Engineer: This site on a Dyella lectin mixes aromatic rings, exposed backbone and charged side chains, so a binder has to cover greasy surface while satisfying the polar groups beside it. We start from an 80-residue minibinder.

Target: MTLHRPLLSVFLAAGLAACGGNEPAAPVAQAPAASTAAAPAIPAAPAPAAPTEQATFAGFGDMRFGMDEAAFRQAWGGELKTQPPAKGSTCAYFYPTWSKTPPDLGFMFEQGKFVRYDVATAKQAAPGGGKVGMDKSELVRLYGDKGETFPDKYDPAASTFRVRGEEGAAAVFAIGTDGKVSKWRVGVPPQVDYVEGCQ

Starting binder: GILDFEVEHPEAEQILEQRQDQRRFPRGGLRQQEQYLRRLRREIERVLRENDDLSGRDWENAIALQAAAQRQVRRLQALQ

Predicted structure:
């Protein structure tokens, strides 16, 4: 019995926070009618924290820019497909094994360090809210003066929208000839600015 | 989606959050938990691969959960 249960499973942050304002000293509900029985049970953990947004200007999920491959693989947790670098190249991509062809999510390594991630699905928002399928006016509304438009290197009917991030990182949105974001990437210079990835 | 998956596996959160419990279980119990987490991770990966209809939140949550499951698998392996 599987994914068809519509039962709401809501993670509630609960506890203490609700009220803010004026204390009362919070009314602490005293209810440990403790069974003094001995065995420690598996602790009833509080509900886990709300899910963390994956895409940031510092990395993706628990993977941070600058990690070496071993640390990155530990933080990723799953399996990865590796596209071997061209002979003599120090640039490579790793992909989730569940990713499509072409992939919706890829991770770029330069000289053994994680430097950029590439996204081609609308399921993942970029830092600041940009997404595949948005047009340029939506990006301008989201990013304001942190964003700047450049003509595409190869096709004058296409463009690039680049957003300054924190600590030198940037988000770069490829806007196709239909005027819509087809893909985006986040990373550190100079790799974030490489239009053709590891090519 | 992935929230329904978490309801199907109610003990997963406790196992994923076991920071203090690394030495409490007999080795047989640790092996059973490891096997459960490996199955859980494989199921999450199947959902990511096969469900084009995931919401963005479910997609992000599934990715985070697969990572958490694998981290706990590695921790359990180190105790065995």
């Amino acid at each position: 019995m599987t994914l068809h249960r519509p039962l709401l499973s809501v993670f509630l942050a609960a506890g203490l926070a609700a009220c803010g304002g004026n204390e009362p000293a919070a009314p602490v509900a005293q209810a440990p009618a403790a069974s003094t029985a001995a065995a420690p049970a598996i602790p009833a953990a509080p509900a886990p924290a709300a899910p963390t947004e994956q895409a940031t200007f510092a990395g993706f999920g628990d993977m941070r820019f600058g990690m070496d491959e071993a640390a990155f693989r530990q933080a990723w947790g799953g399996e990865l497909k590796t596209q071997p670098p061209a002979k003599g190249s120090t640039c490579a991509y790793f992909y989730p094994t569940w990713s499509k062809t072409p992939p919706d999510l890829g991770f770029m390594f330069e000289q053994g360090k994680f430097v950029r991630y590439d996204v081609a699905t609308a399921k993942q928002a970029a830092p600041g809210g940009g997404k595949v399928g948005m047009d340029k006016s939506e990006l301008v509304r989201l990013y304001g003066d942190k964003g700047e438009t450049f003509p595409d290197k190869y096709d004058p009917a296409a463009s690039t929208f680049r957003v300054r991030g924190e600590e030198g990182a940037a988000a770069v949105f490829a806007i196709g000839t239909d005027g819509k974001v087809s893909k985006w990437r986040v990373g550190v210079p100079p790799q974030v600015d490489y239009v053709e990835g590891c090519q | 989606g992935i929230l329904d998956f978490e309801v199907e596996h109610p003990e997963a959160e406790q196992i994923l959050e076991q920071r203090q419990d690394q030495r409490r279980f007999p080795r047989g119990g640790l092996r059973q938990q490891e096997q459960y987490l490996r199955r859980l991770r494989r199921e999450i990966e199947r959902v990511l691969r096969e469900n084009d209809d995931l919401s963005g939140r479910d997609w992000e949550n599934a990715i985070a959960l697969q990572a958490a499951a694998q981290r706990q698998v590695r921790r359990l392996q180190a105790l065995q």

Analyst: Every structure and binding outcome here is computed, and none is measured at the bench. Each trial is compared with the baseline, the best design so far.

Engineer: Binder L48 rests on target W98, and binder Q66 on target W76. So if I introduce L to D at position 48 and Q to G at position 66, does predicted binding go down?

Analyst: Yes, sharply, and no reliable pose emerges. Aspartate probably suits an aromatic face poorly, and glycine may loosen helix 3, but either could be responsible.

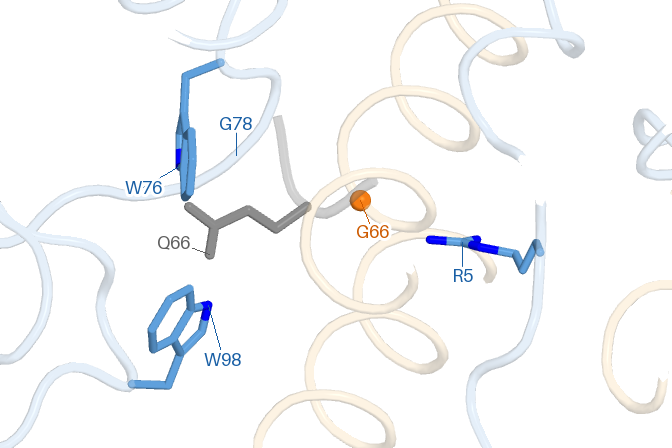
Q to G at position 66, old side chain gray and new residue orange, with target R5, W76, G78 and W98 in blue. The close-ups each come from a single predicted structure, whose polar contacts are dashed; the text follows the consensus of the predictions, so the two can differ.

Engineer: In the binder's loops, V7 has no stable contact and L54 lies against target K123. What are V to L at position 7 and L to Y at position 54 likely to do to predicted binding?

Analyst: Likely diminish it. The tyrosine makes a backbone hydrogen bond to target K123, but the pose shifts and binder E60 loses target Q54. The ring may be too bulky here.

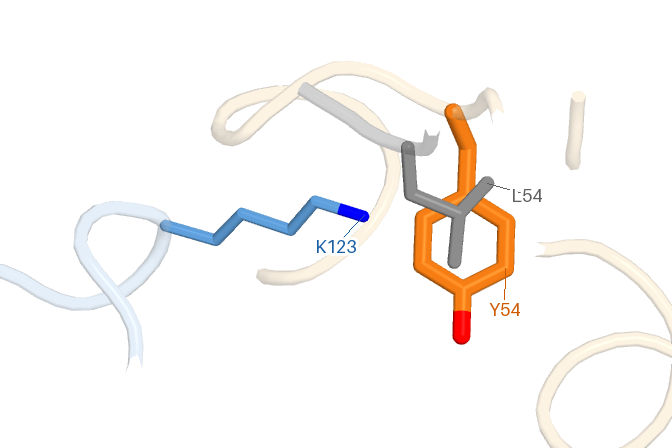
L to Y at position 54, with target K123.

Engineer: Binder D21 has no regular partner. Indicate whether D to M at position 21, with L to W at position 54 beside target K123, raises, lowers or preserves predicted binding.

Analyst: Lowers it greatly. The binder sits differently, and the tryptophan only grazes target H4 and K123. Again I suspect bulk.

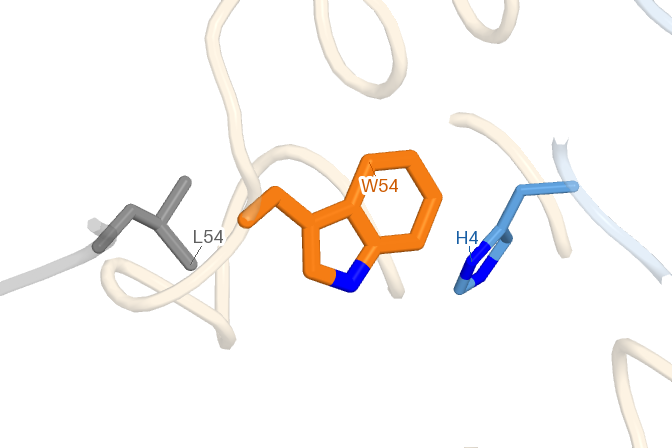
L to W at position 54, with target H4 and the old binder overlaid on the new pose.

Engineer: Binder R41 brushes target G77, while binder E60 hydrogen-bonds to target Q54 and Q124. Might R to Y at position 41 with E to Q at position 60 be expected to bind more poorly?

Analyst: No, it is predicted to bind better, and it becomes the baseline. From helix 2, the tyrosine covers target G77 and G78 and hydrogen-bonds to the backbone of target W76 and G78. The glutamine bonds to target K123's backbone, and binder R74 gains a salt bridge to target D62. Glycines leave their backbone accessible, which plausibly suits a flat ring with a hydroxyl, though either mutation could supply the gain.

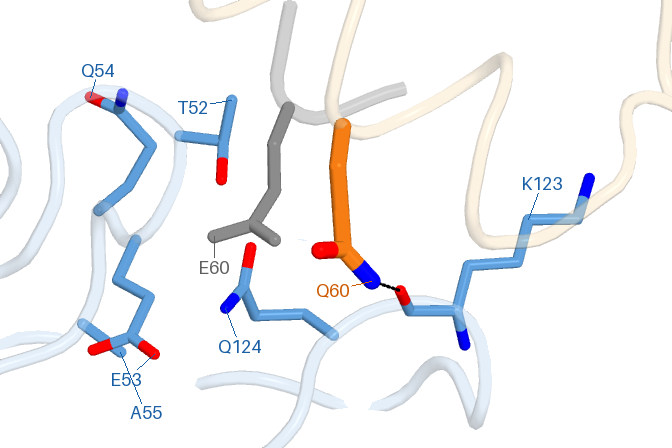
E to Q at position 60, with target Q54, K123 and Q124.

Engineer: Binder W59 nestles against target W98, T121, K123 and Q124, and binder Q60 has that backbone bond. If I introduce W to Q at position 59 and Q to E at position 60, does predicted binding drop?

Analyst: Yes, steeply. Binder Q59 keeps only target K123, while the glutamate regains bonds to target Q54 and Q124. Losing the broad indole surface is the likelier cause, though it isn't isolated.

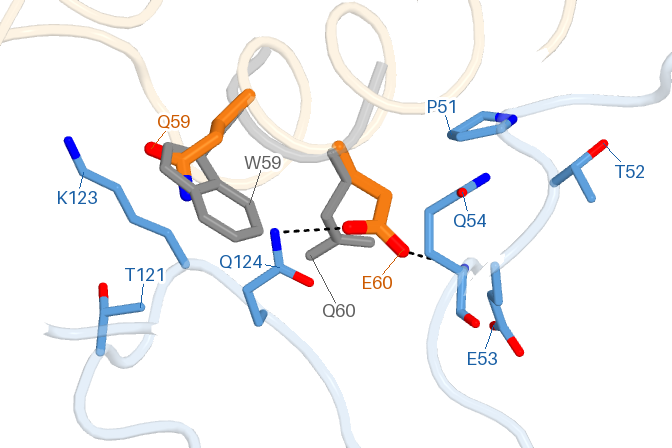
W to Q at position 59 and Q to E at position 60, with target Q54, T121, K123 and Q124.

Engineer: Binder Y41 covers the target's glycine pair, and binder A64 skims target P51, T52 and Q54. What are Y to G at position 41 and A to S at position 64 likely to do?

Analyst: They are expected to weaken binding. The glycine holds no contact, and the serine just brushes target Q54. That fits a useful role for the tyrosine, although glycine may also destabilize the helix.

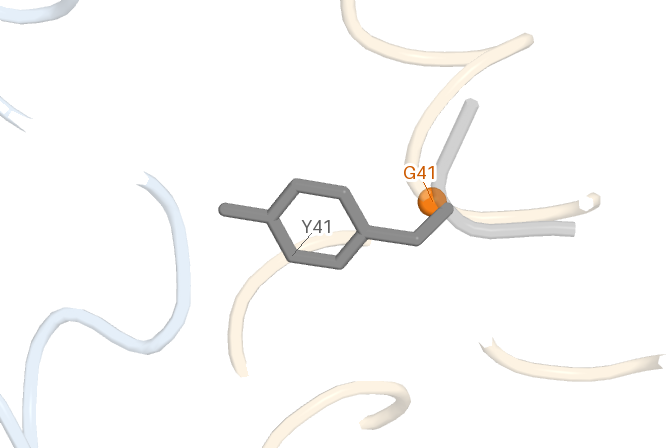
Y to G at position 41, with no target residue close enough to draw.

Engineer: Binder L48 and I63 both meet target W98, and the isoleucine also meets target Q54 and F60. Do L to P at position 48 and I to E at position 63 raise, lower or preserve predicted binding?

Analyst: They lower it severely, leaving no trustworthy pose. Proline probably disrupts helix 2, and glutamate would bury a charge among aromatic rings.

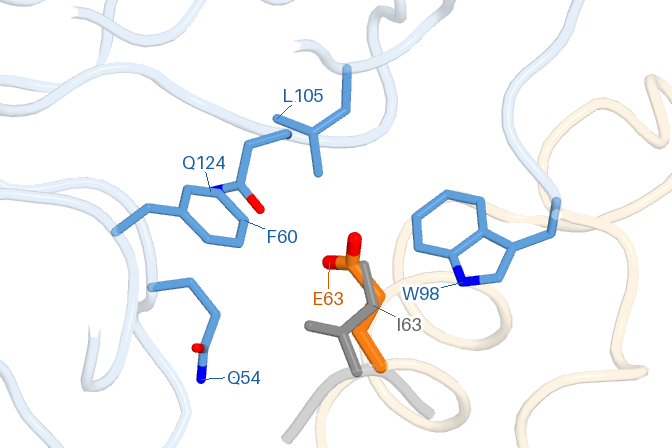
I to E at position 63, overlaid on the earlier pose, with target Q54, F60 and W98.

Engineer: Binder R49 leans on target W98 and makes a backbone hydrogen bond to target K100. Binder A67 scarcely reaches target D62. Might R to E at position 49 with A to F at position 67 be expected to bind more poorly?

Analyst: No, better binding is expected, and both join the baseline. In a different pose, the glutamate keeps the arginine's contacts, while the phenylalanine reaches from helix 3 to target Q54, F60, G61, D62, M63 and W76. It plausibly fills a partly hydrophobic hollow that alanine leaves empty, but the charge reversal near target K100 may also help.

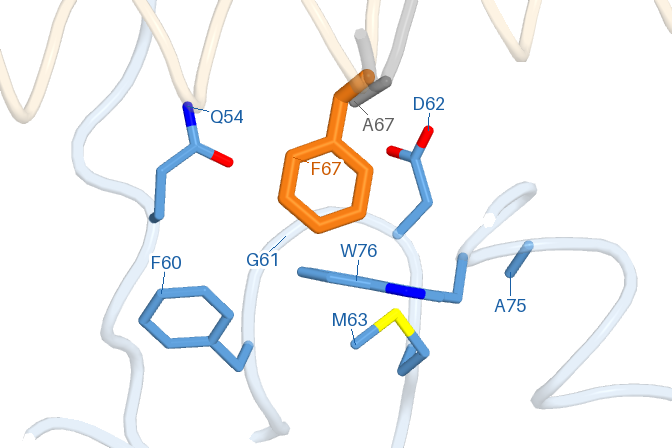
A to F at position 67, with target Q54, F60, G61, D62, M63 and W76.

Engineer: Binder F25 has no lasting contact, and binder N61 grazes target L12. If I introduce F to H at position 25 and N to R at position 61, does predicted binding fall?

Analyst: No, it holds about steady, and the baseline stays. The pose differs, but neither new residue engages the target consistently.

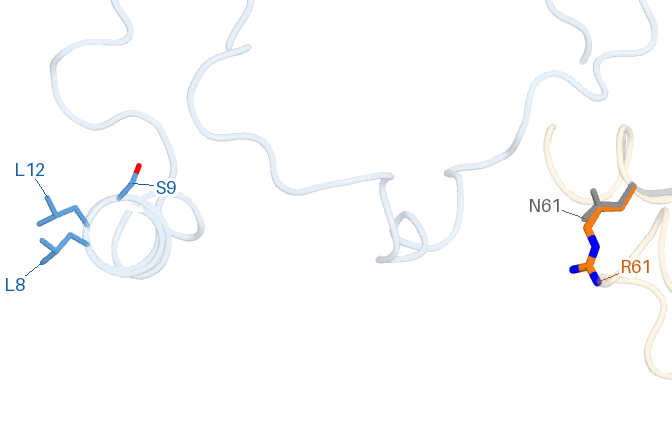
N to R at position 61, with target L8, S9 and L12.

Engineer: Binder V7 and Q14 both lack stable partners. What's the likely effect of V to F at position 7 and Q to R at position 14?

Analyst: Predicted binding weakens. The pose changes, yet neither replacement finds a partner, so the contacts don't explain the loss.

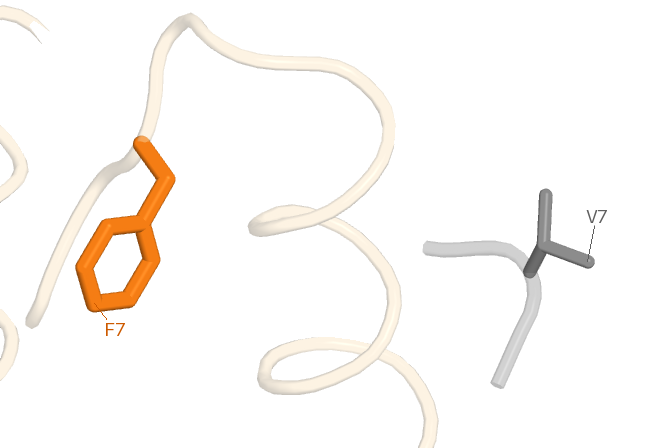
V to F at position 7, with no target residue in drawing range.

Engineer: Binder L3 touches target L8, while binder R57 holds nothing steadily. Indicate whether L to T at position 3 with R to L at position 57 raises, lowers or preserves predicted binding.

Analyst: Roughly preserves it, and neither is kept. Neither new residue makes a firm contact, which suggests the leucine pairing is dispensable.

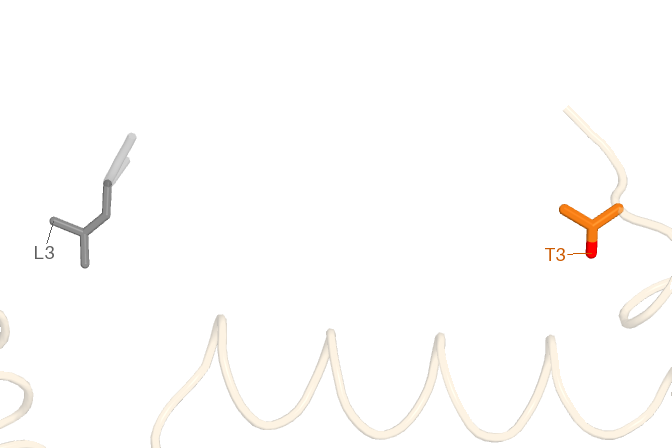
L to T at position 3, with no target residue near enough to show.

Engineer: Binder L37 and A78 make no consistent contact. Might L to Y at position 37 with A to R at position 78 be expected to bind worse?

Analyst: No, similar binding is predicted, so the baseline stands. Both stay unengaged. Binder E45 loses target W98, perhaps offset by binder Y41 packing against target W76 and binder E49 bonding to target T97.

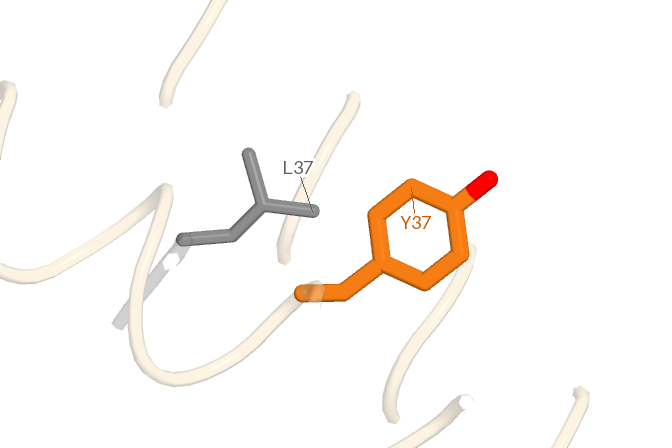
L to Y at position 37, with no target residue close enough to draw.

Engineer: Binder A12 and Q20, in helix 1, have no regular partners. If I introduce A to V at position 12 and Q to R at position 20, does predicted binding go down?

Analyst: No, it stays about level, and neither carries forward. The replacements find no partners either, which probably explains it.

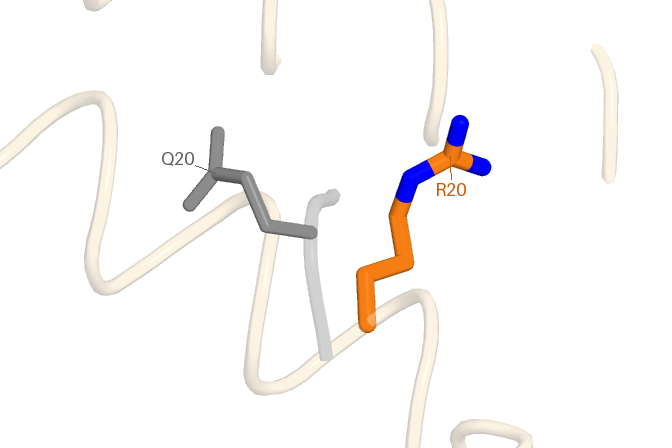
Q to R at position 20, with no target residue in drawing range.

Engineer: Binder E17 is unengaged, while binder Q70 touches target G77 and bonds to target Q74's backbone. What are E to H at position 17 and Q to N at position 70 likely to do to predicted binding?

Analyst: Likely little, so the baseline remains. The histidine stays free, and the asparagine keeps both contacts and adds a bond to target A75's backbone. Either amide seems able to serve this stretch.

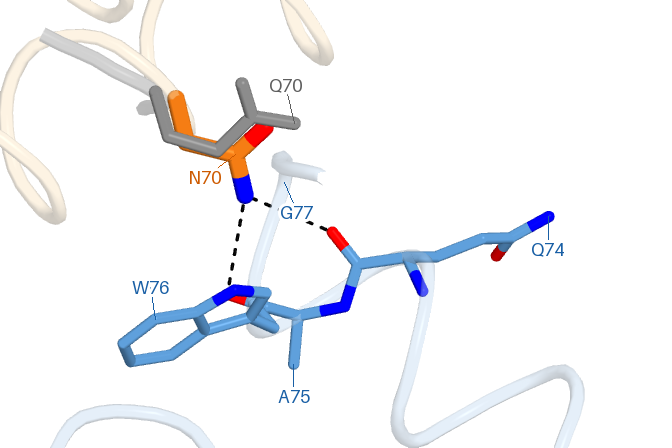
Q to N at position 70, with target Q74, A75, W76 and G77.

Engineer: Binder E6 rests on target L7, and binder E45 on target W98. Do E to F at position 6 and E to K at position 45 raise, lower or preserve predicted binding?

Analyst: They lower it greatly. The phenylalanine has no stable contact. The lysine still meets target W98, but binder Y41 loses both hydrogen bonds as the pose shifts. The charge reversal may unseat helix 2, though position 6 could contribute.

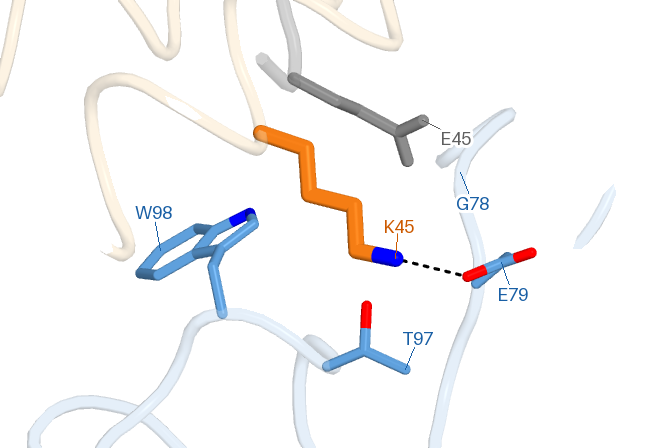
E to K at position 45, with target G78, E79, T97 and W98.

Engineer: Binder E17 is still free, and binder L54 now makes a backbone hydrogen bond to target K123. Might E to S at position 17 with L to W at position 54 be expected to bind more poorly?

Analyst: Yes, poorer binding is expected. The serine is unengaged and the tryptophan keeps the backbone bond, so these contacts offer no clear cause. Still, every large ring tried here accompanies a loss, which hints at a size limit.

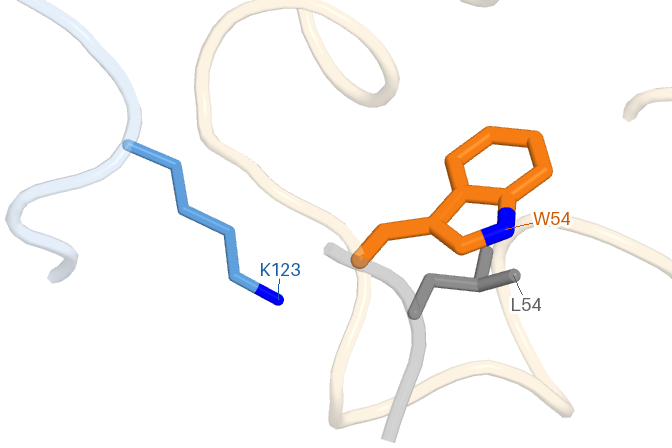
L to W at position 54, with target K123.

Engineer: Which design comes out best overall?

Analyst: The one carrying R to Y at position 41, R to E at position 49, E to Q at position 60 and A to F at position 67. It is predicted to bind far better than the start, with a confidently modelled interface.

Final binder: GILDFEVEHPEAEQILEQRQDQRRFPRGGLRQQEQYLRRLYREIERVLEENDDLSGRDWQNAIALQFAAQRQVRRLQALQ

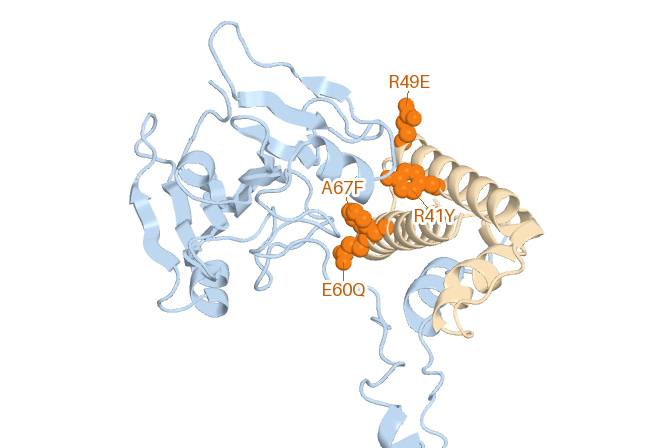
The final complex, target pale blue and binder pale orange, with side chains that differ from the start as orange spheres.

Engineer: What does this target want from a binder?

Analyst: The predictions favor hydrophobic cover for its aromatic rings: binder L48, W59 and I63 around target W98, and binder F67 against target F60, M63 and W76. They also favor tyrosine at position 41 over the target's glycines.

Polar residues complete the interface. Binder D52 and R71 form salt bridges with target K100 and D62 respectively, amides at positions 60 and 70 bond to target backbone, and glutamates at 45 and 49 lie against target W98.

Because the mutations come in pairs, individual roles are inferred. With that caution, the predictions argue against charge or helix-breaking residues in the hydrophobic patch, shrinking binder Y41 or W59, lysine at position 45, and large aromatics at position 54.